The starting design is a nanobody of 118 residues, and it has no reliably predicted way of sitting on its target, a YcfA family protein. All structures and outcomes here are computed predictions, untested by experiment.

Target sequence: MKLPVLKAKDVIATLEKLGFQVDHVTGSHYIMRHPDGRRAVVPCHANKDVKQGVLRSIIRQAGINLEEFKKLV

Starting nanobody: QVQLQESGGGLVQAGGSLRLSCTTSGFTINDLAVSWFRQAPGEEREFVGRIYPIIDSTRYADSVKGRFTISRDNAKNTFYLQMNSLKTEDTAVYYCAAYDLSTRRHYWGQGTQVTVSS

This is the structural model for those sequences.
């Protein structure tokens, strides 16, 4: 199973399509929250790809599978 | 002494273009989410678009997608809403809003009128 290569802005946009909202920022981390209580943390470094292990964690935090995530990218 | 000020509103013919400006002061720009909203008389305020400056991420309401573009000029602490292919239904007061992600405080500008005539 192969993860896409995405920048932070792409991950945040995808999470917003799933109903997450940017709640606040701490350091270089965007804290995203869903009205149902789910939370996802996106490390934000301009023009850098999100590391594969981090992206896998974000998809888990979003509570969806990789196929659903990829459709929304 | 945190401030937002919109400018650039006016009268424009349908099919035309207009650029709105939102000048910010007293903010750390990279901590913001900057949004444009609009409100026509007798209607609820409608989201138009948003930018997160540090990651240069933008998103738009479906009604304006492909016609409106948000950009910024860091040297001037100013955000722009470029409105192209304007329609009479785009007539509204346009508001610039900032959400300071570090303090979780919201700030609004005073609004600028855009009128699109046929």
């Amino acid at each position: 199973m192969k993860l896409p290569v995405l920048k932070a802005k792409d991950v945040i946009a995808t999470l917003e399509k799933l109903g997450f909202q940017v709640d606040h920022v701490t350091g270089s981390h965007y804290i995203m929250r869903h009205p149902d209580g789910r939370r996802a943390v996106v490390p934000c470094h301009a023009n850098k790809d999100v590391k594969q292990g981090v992206l896998r964690s974000i998809i888990r935090q979003a509570g969806i599978n990789l196929e659903e995530f990829k459709k929304l990218v | 002494q945190v401030q937002l000020q919109e400018s650039g509103g006016g009268l424009v013919q349908a099919g035309g273009s207009l650029r709105l400006s939102c000048t910010t002061s007293g903010f750390t720009i990279n901590d913001l989410a900057v949004s444009w909203f609009r409100q026509a008389p007798g209607e609820e305020r409608e989201f138009v678009g948003r930018i997160y400056p540090i990651i240069d991420s933008t998103r738009y309401a479906d009604s304006v997608k492909g016609r409106f573009t948000i950009s910024r000029d860091n040297a001037k602490n100013t955000f722009y809403l470029q409105m192209n292919s304007l329609k009479t239904e785009d007539t509204a007061v346009y508001y610039c809003a900032a959400y300071d992600l570090s303090t979780r405080r919201h700030y609004w500008g005073q609004g600028t009128q855009v009128t699109v005539s046929s």

Residues are numbered sequentially along each chain, not by an antibody scheme, and CDR1, CDR2 and CDR3 are the binder's recognition loops. Each round makes substitutions in the working design, the best so far, and is judged against it.

Round 1 makes R104→G in CDR3, and predicted binding suffers. A long, positive side chain disappears and the backbone gains flexibility. Neither version has a dependable placement, so contacts cannot explain the decline, and the starting design stays.

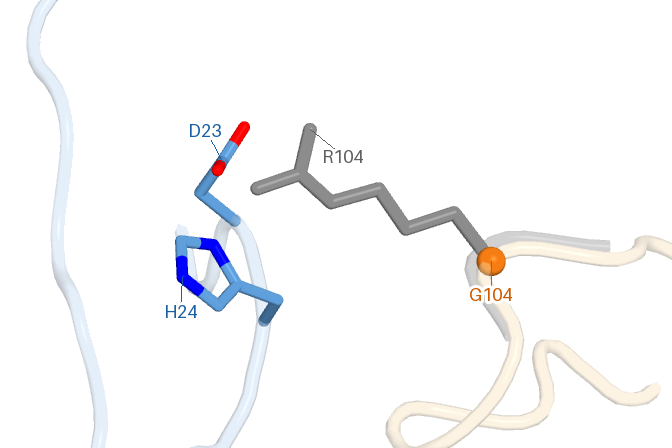
Binder R104→G with target D23 and H24, showing the old side chain in gray, the new in orange and the target's residues in blue. In every panel, a dashed line is a polar contact in that particular model; the text goes by what most predictions agree on, which may be fewer bonds.

Round 2 pairs I55→F in CDR2 with L101→V in CDR3, and the computed verdict on binding is unfavorable. One hydrophobic side chain grows into a ring while the other shrinks. The complex remains too uncertain to interpret, and both are dropped.

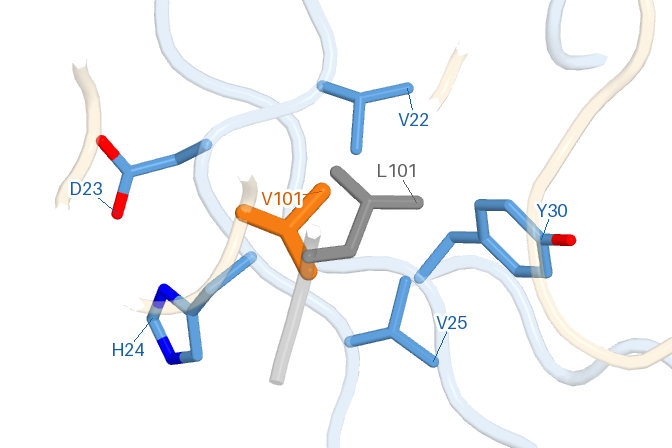
Binder L101→V with target V22, D23, H24, V25 and Y30.

In round 3, the binder bearing Y52→H in CDR2 is predicted to engage the target less tightly than the working design does. Histidine offers a smaller, more polar ring, but there is still no trustworthy interface to show why that matters. Y52 stays.

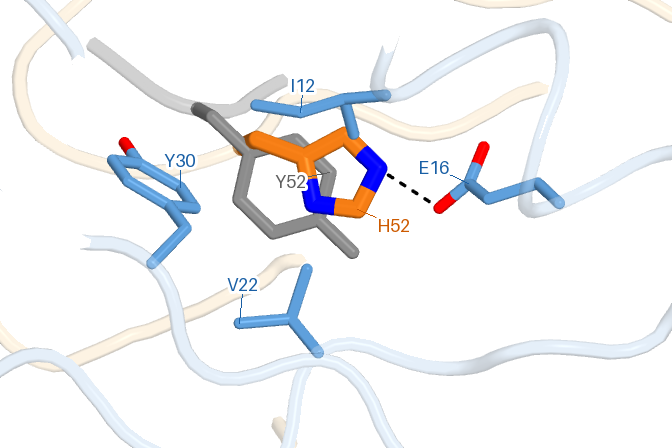
Binder Y52→H with target I12, E16, V22 and Y30.

With L101→M and R104→T in round 4, modelled binding suffers. CDR3 receives a more flexible hydrophobic side chain and trades a positive charge for a short polar group. No clear placement emerges to account for the result, and neither substitution is kept.

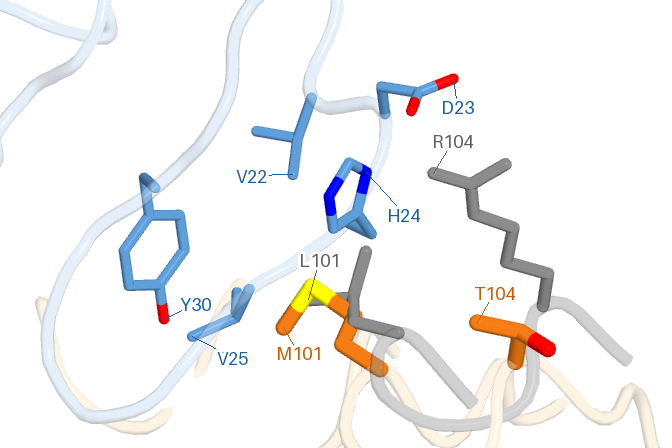
Binder L101→M and R104→T with target V22, D23, H24, V25 and Y30.

For I54→R in CDR2, round 5 returns a strongly favorable binding prediction. Where the isoleucine version has no settled position, this one docks with R54 against target Y30 and C44. Arginine's long stem and flat, charged tip can lie along an aromatic ring while staying partly in water, which may suit this spot better than a short hydrophobic branch. This becomes the working design.

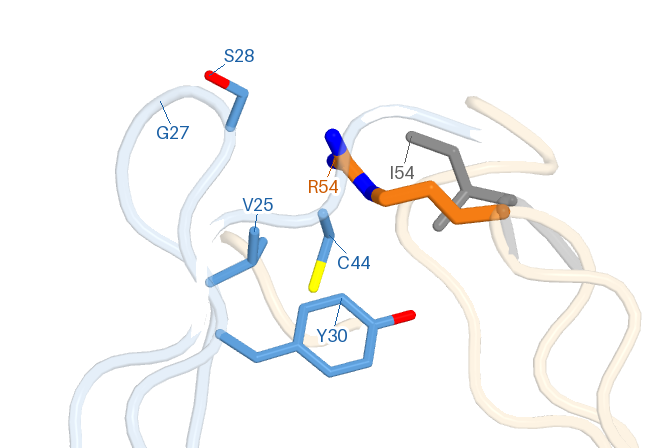
Binder I54→R with target V25, G27, S28, Y30 and C44.

The round 6 binder, bearing R54→K and R59→G in CDR2, is expected to hold the target far less tightly. R54 rests against target Y30 and C44, whereas K54 only grazes G27 and Y30. Glycine gives up R59's packing against target A13 and its salt bridge, a pairing of opposite charges, with E16. Elsewhere, binder R50 picks up a bridge to E16, and binder L101 leaves Y30. Positive charge alone may not replace arginine's shape, though either substitution could drive the loss. Both arginines stay.

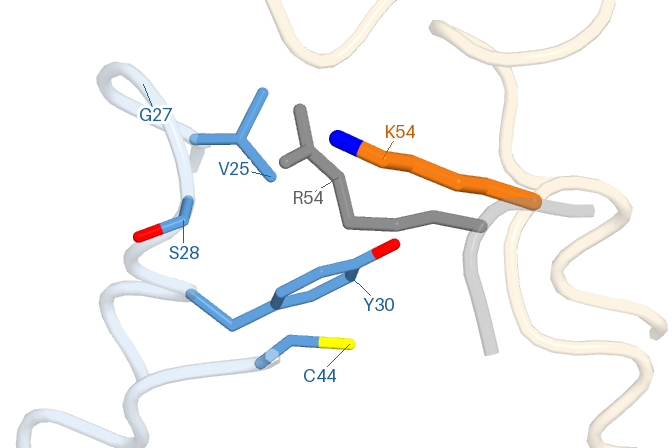
Binder R54→K with target V25, G27, S28, Y30 and C44.

Round 7 makes S57→G in CDR2, and predicted binding suffers badly. Serine sits against target K9, while the glycine variant has no reliable placement. Losing that small contact, loosening the loop, or both may be responsible. S57 is retained.

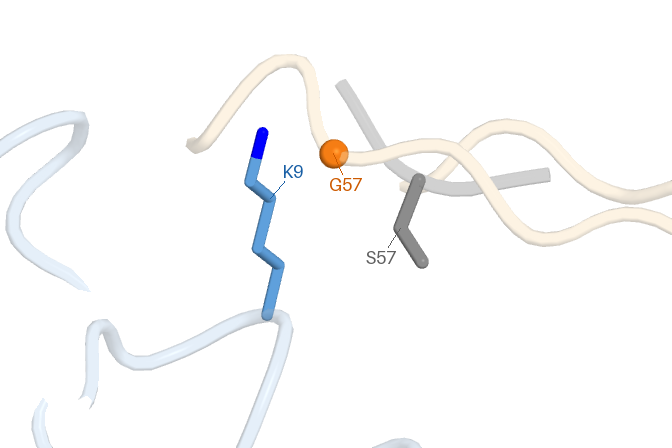
Binder S57→G with target K9.

Looking at I55→V in round 8, the computed binding verdict is strongly unfavorable. Isoleucine nestles among target K9, I12 and C44, and with valine the complex becomes uncertain. Valine is just one carbon smaller, which suggests that this largely nonpolar patch needs a certain reach. The substitution is discarded.

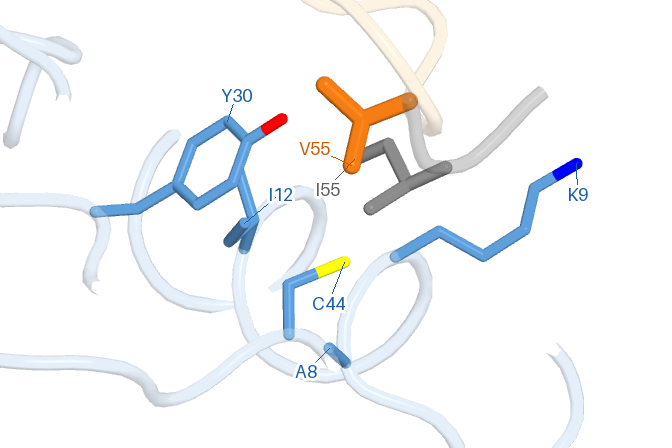
Binder I55→V with target A8, K9, I12, Y30 and C44.

In round 9, the binder bearing D31→N in CDR1 and I55→L is predicted to engage the target more tightly. D31 brushes target V25, while the neutral N31 makes no lasting contact. Leucine keeps target K9 and I12 and meets Y30 in place of C44. Binder R54 gains a hydrogen bond to the target's G27 backbone and binder R59 settles against E16, although binder Y52 and L101 leave Y30. Leucine's different branching may let the loop seat better, but removing the charge at 31 could also contribute. Both substitutions carry forward.

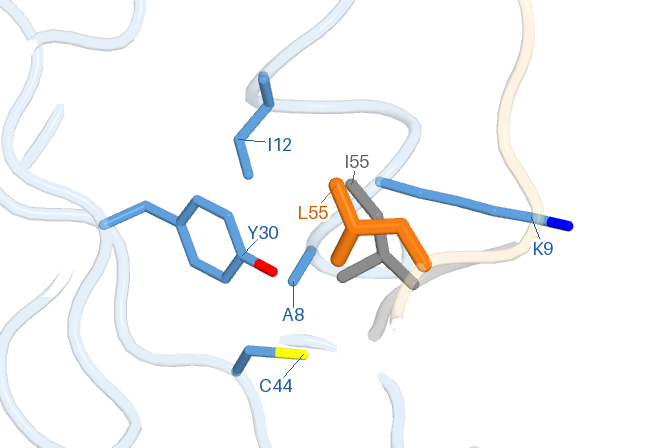
Binder I55→L with target A8, K9, I12, Y30 and C44.

With A33→I in CDR1 and R104→A in round 10, modelled binding falls sharply. A33 has no regular partner, but R104 forms a salt bridge with target D23 and both hydrogen bonds to and leans on H24, despite the like charge of target R33 nearby. The variant cannot be placed with confidence. Losing the arginine is a plausible cause, though added bulk at binder position 33 cannot be excluded. Neither is kept.

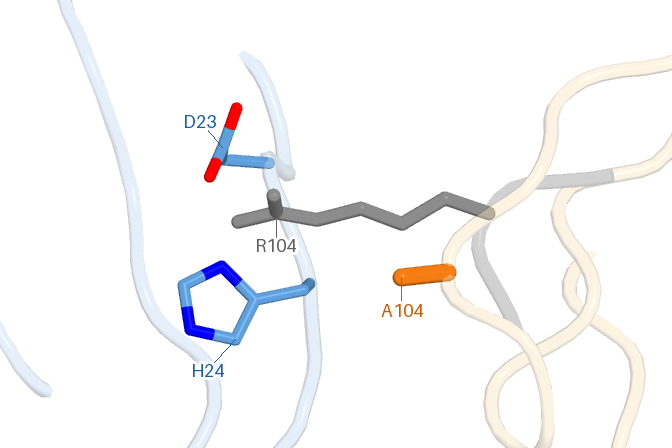
Binder R104→A with target D23 and H24.

Round 11 combines S102→D and R104→L in CDR3, and the binding prediction is strongly unfavorable. Position 102 only skims target V25, before and after. Leucine still lies against target H24 but cannot supply the hydrogen bond or the bridge to D23. Although binder R54 regains target C44, packing appears to be a poor replacement for those polar contacts, and the new negative charge may add to the cost. The working design stands.

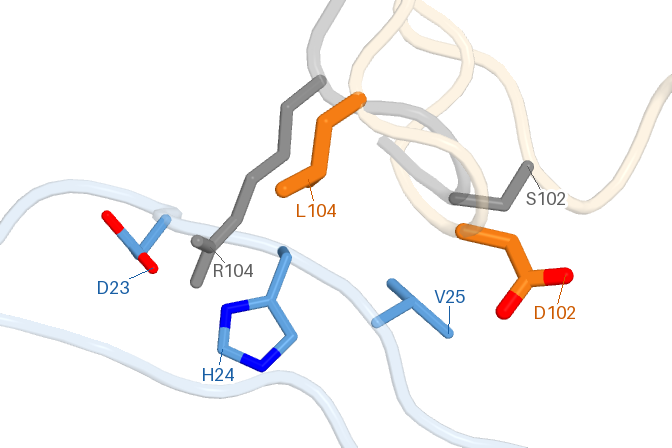
Binder R104→L and S102→D with target D23, H24 and V25.

The round 12 binder, bearing R54→I and L55→I, is expected to engage far less tightly. These reversions remove arginine's hold on target G27 and Y30 and reshape the side chain facing K9, I12 and Y30, leaving no dependable placement. Only D31→N now differs from the start, so that substitution alone appears unable to establish the interface. R54 and L55 stay.

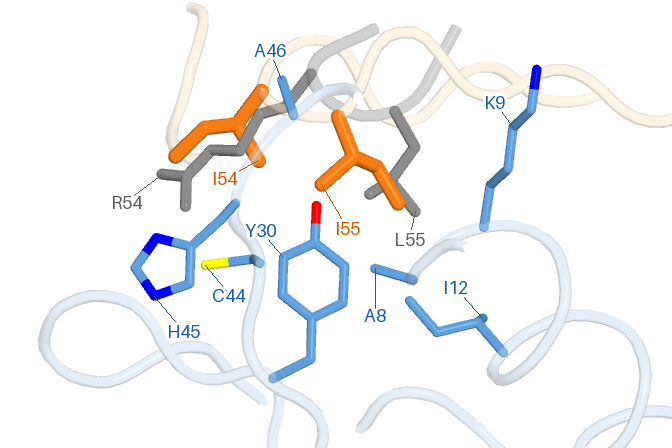
Binder L55→I and R54→I with target residues including K9, I12, Y30 and C44.

Round 13 makes Y52→I and L55→I, and predicted binding suffers. Tyrosine hydrogen bonds to target E16 and lies against E16 and V22, whereas I52 contacts Y30. Position 55 exchanges target I12 for C44. Binder R50 gains a bridge to E16, but binder S57 and R59 lose their packing against K9 and A13, respectively. A looser fit along the target's helix may explain the decline, and the pair is dropped.

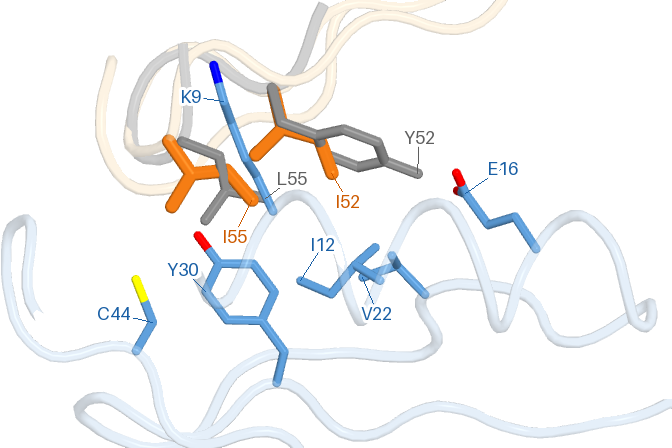
Binder L55→I and Y52→I with target K9, I12, E16, V22, Y30 and C44.

For R54→E in round 14, the computed verdict on binding is strongly unfavorable. Arginine hydrogen bonds to the target's G27 backbone and rests on Y30, while the glutamate variant has no settled position. Glutamate is shorter, oppositely charged and unable to donate a hydrogen bond to a backbone carbonyl, any of which could matter. R54 remains.

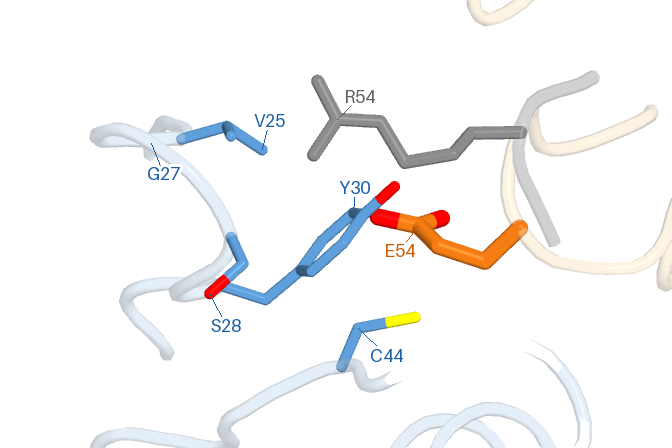
Binder R54→E, laid onto the earlier design's pose, with target V25, G27, S28, Y30 and C44.

In round 15, the binder bearing Y52→I and R104→G is predicted to hold the target far less tightly. It gives up both the tyrosine that meets target E16 and V22 and the arginine that meets D23 and H24, and no clear complex results. Since the round 13 variant still docks with I52, suspicion leans toward the glycine, without proof. Both are discarded.

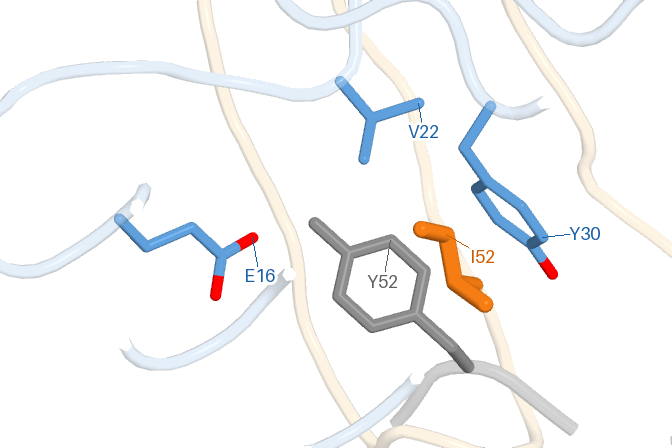
Binder Y52→I with target E16, V22 and Y30.

With A33→I and Y52→I in round 16, modelled binding improves. I33 reaches target V22, where alanine makes no steady contact. I52 surrenders tyrosine's contacts with target E16 and V22 and only brushes I12 and Y30. Binder R50 now bridges to E16, and binder R59 extends its packing to K17. Against these gains, binder L101 loses V22 and its backbone hydrogen bond with V25, and the binder's framework K65 approaches the like-charged K17.

Each substitution has fared poorly with other partners, so they may complement each other, with the larger residue at 33 covering V22 as the smaller one at 52 makes room for R50. The pair enters the working design.

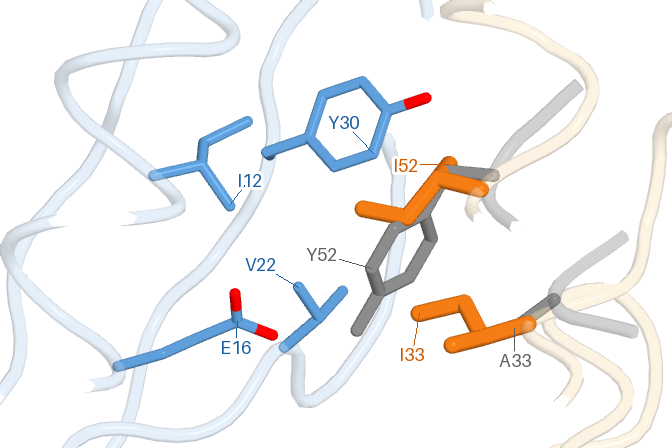
Binder Y52→I and A33→I with target I12, E16, V22 and Y30.

Round 17 pairs R50→I with S57→D in CDR2, and the binding prediction is strongly unfavorable. Isoleucine cannot keep R50's salt bridge with target E16, and aspartate replaces the small serine lying against K9. An acid beside lysine might look attractive, but it is bulkier than serine and costly to strip of water. The variant has no reliable placement to help separate these effects, and both are dropped.

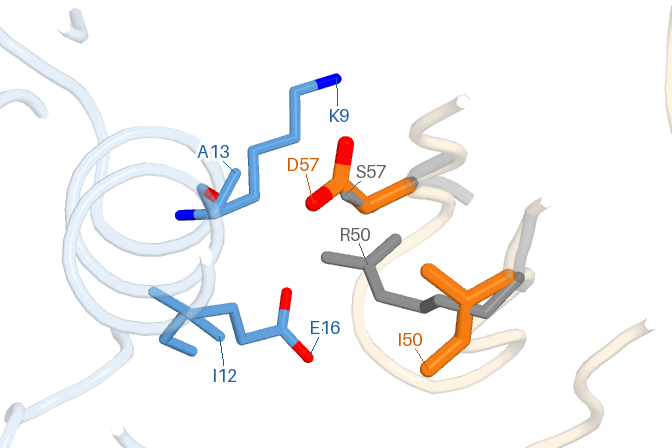
Binder R50→I and S57→D, laid onto the earlier design's pose, with target K9, I12, A13 and E16.

The round 18 binder, bearing L55→Y, is expected to engage the target far less tightly. In the working design, leucine fits among target K9, Y30 and C44, and with tyrosine the docking becomes uncertain. A large, rigid ring with a polar tip probably fits this space poorly. L55 stays.

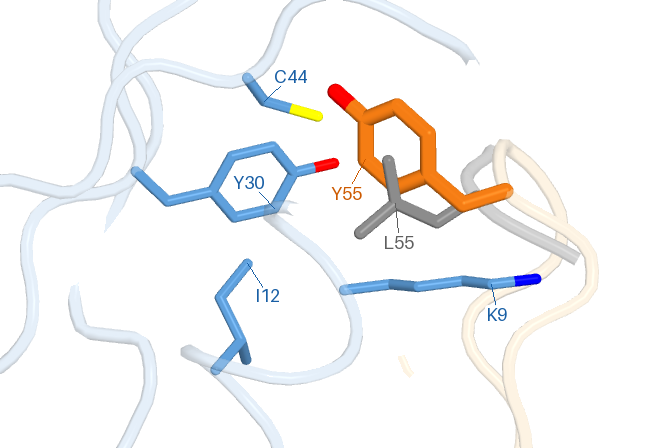
Binder L55→Y, laid onto the earlier design's pose, with target K9, I12, Y30 and C44.

The best design overall comes from round 16 and carries D31→N, A33→I, Y52→I, I54→R and I55→L. It is predicted to bind far better than the start, with a confidently modelled interface.

Final nanobody: QVQLQESGGGLVQAGGSLRLSCTTSGFTINNLIVSWFRQAPGEEREFVGRIIPRLDSTRYADSVKGRFTISRDNAKNTFYLQMNSLKTEDTAVYYCAAYDLSTRRHYWGQGTQVTVSS

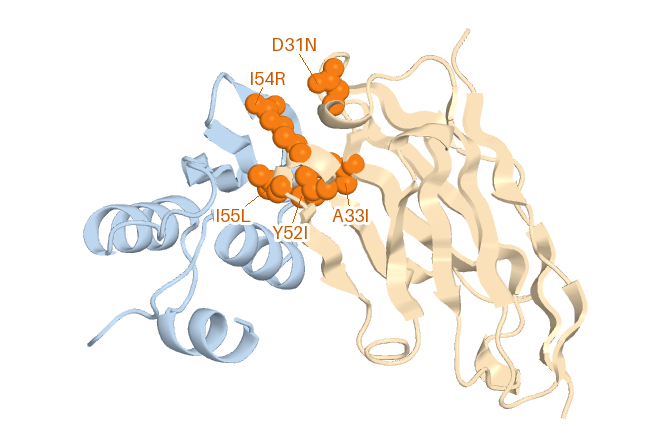
The whole final complex, with the target in pale blue, the binder in pale orange and the side chains that differ from the start as orange spheres.

The predictions favor a binder whose CDR2 covers the target's helix and neighboring loops. Binder position 54 does best with arginine, which can reach the target's G27 backbone and is the only substitution to bring a gain by itself. Position 55 suits a medium aliphatic side chain against target K9, Y30 and C44, with leucine present in the best designs. Serine at 57 rests on target K9, and arginines at 50 and 59 pair with target E16, although the R50 bridge also appears in poorer variants and is no guarantee of improvement.

Along the target's strand, the predictions favor hydrophobic contact with V22 from binder I33, introduced together with I52. In CDR3, Y99 hydrogen bonds to the target's D23 backbone, L101 lies against V25, and R104 bridges to D23 while resting on H24. Every variant lacking R104 fares worse.

The computed outcomes argue against isoleucine or an acid at binder position 54, valine or an aromatic ring at 55, and glycine at 57 or 104. They also discourage removing the arginines at 50 and 59 or using lysine at 54, though that evidence comes only from paired substitutions.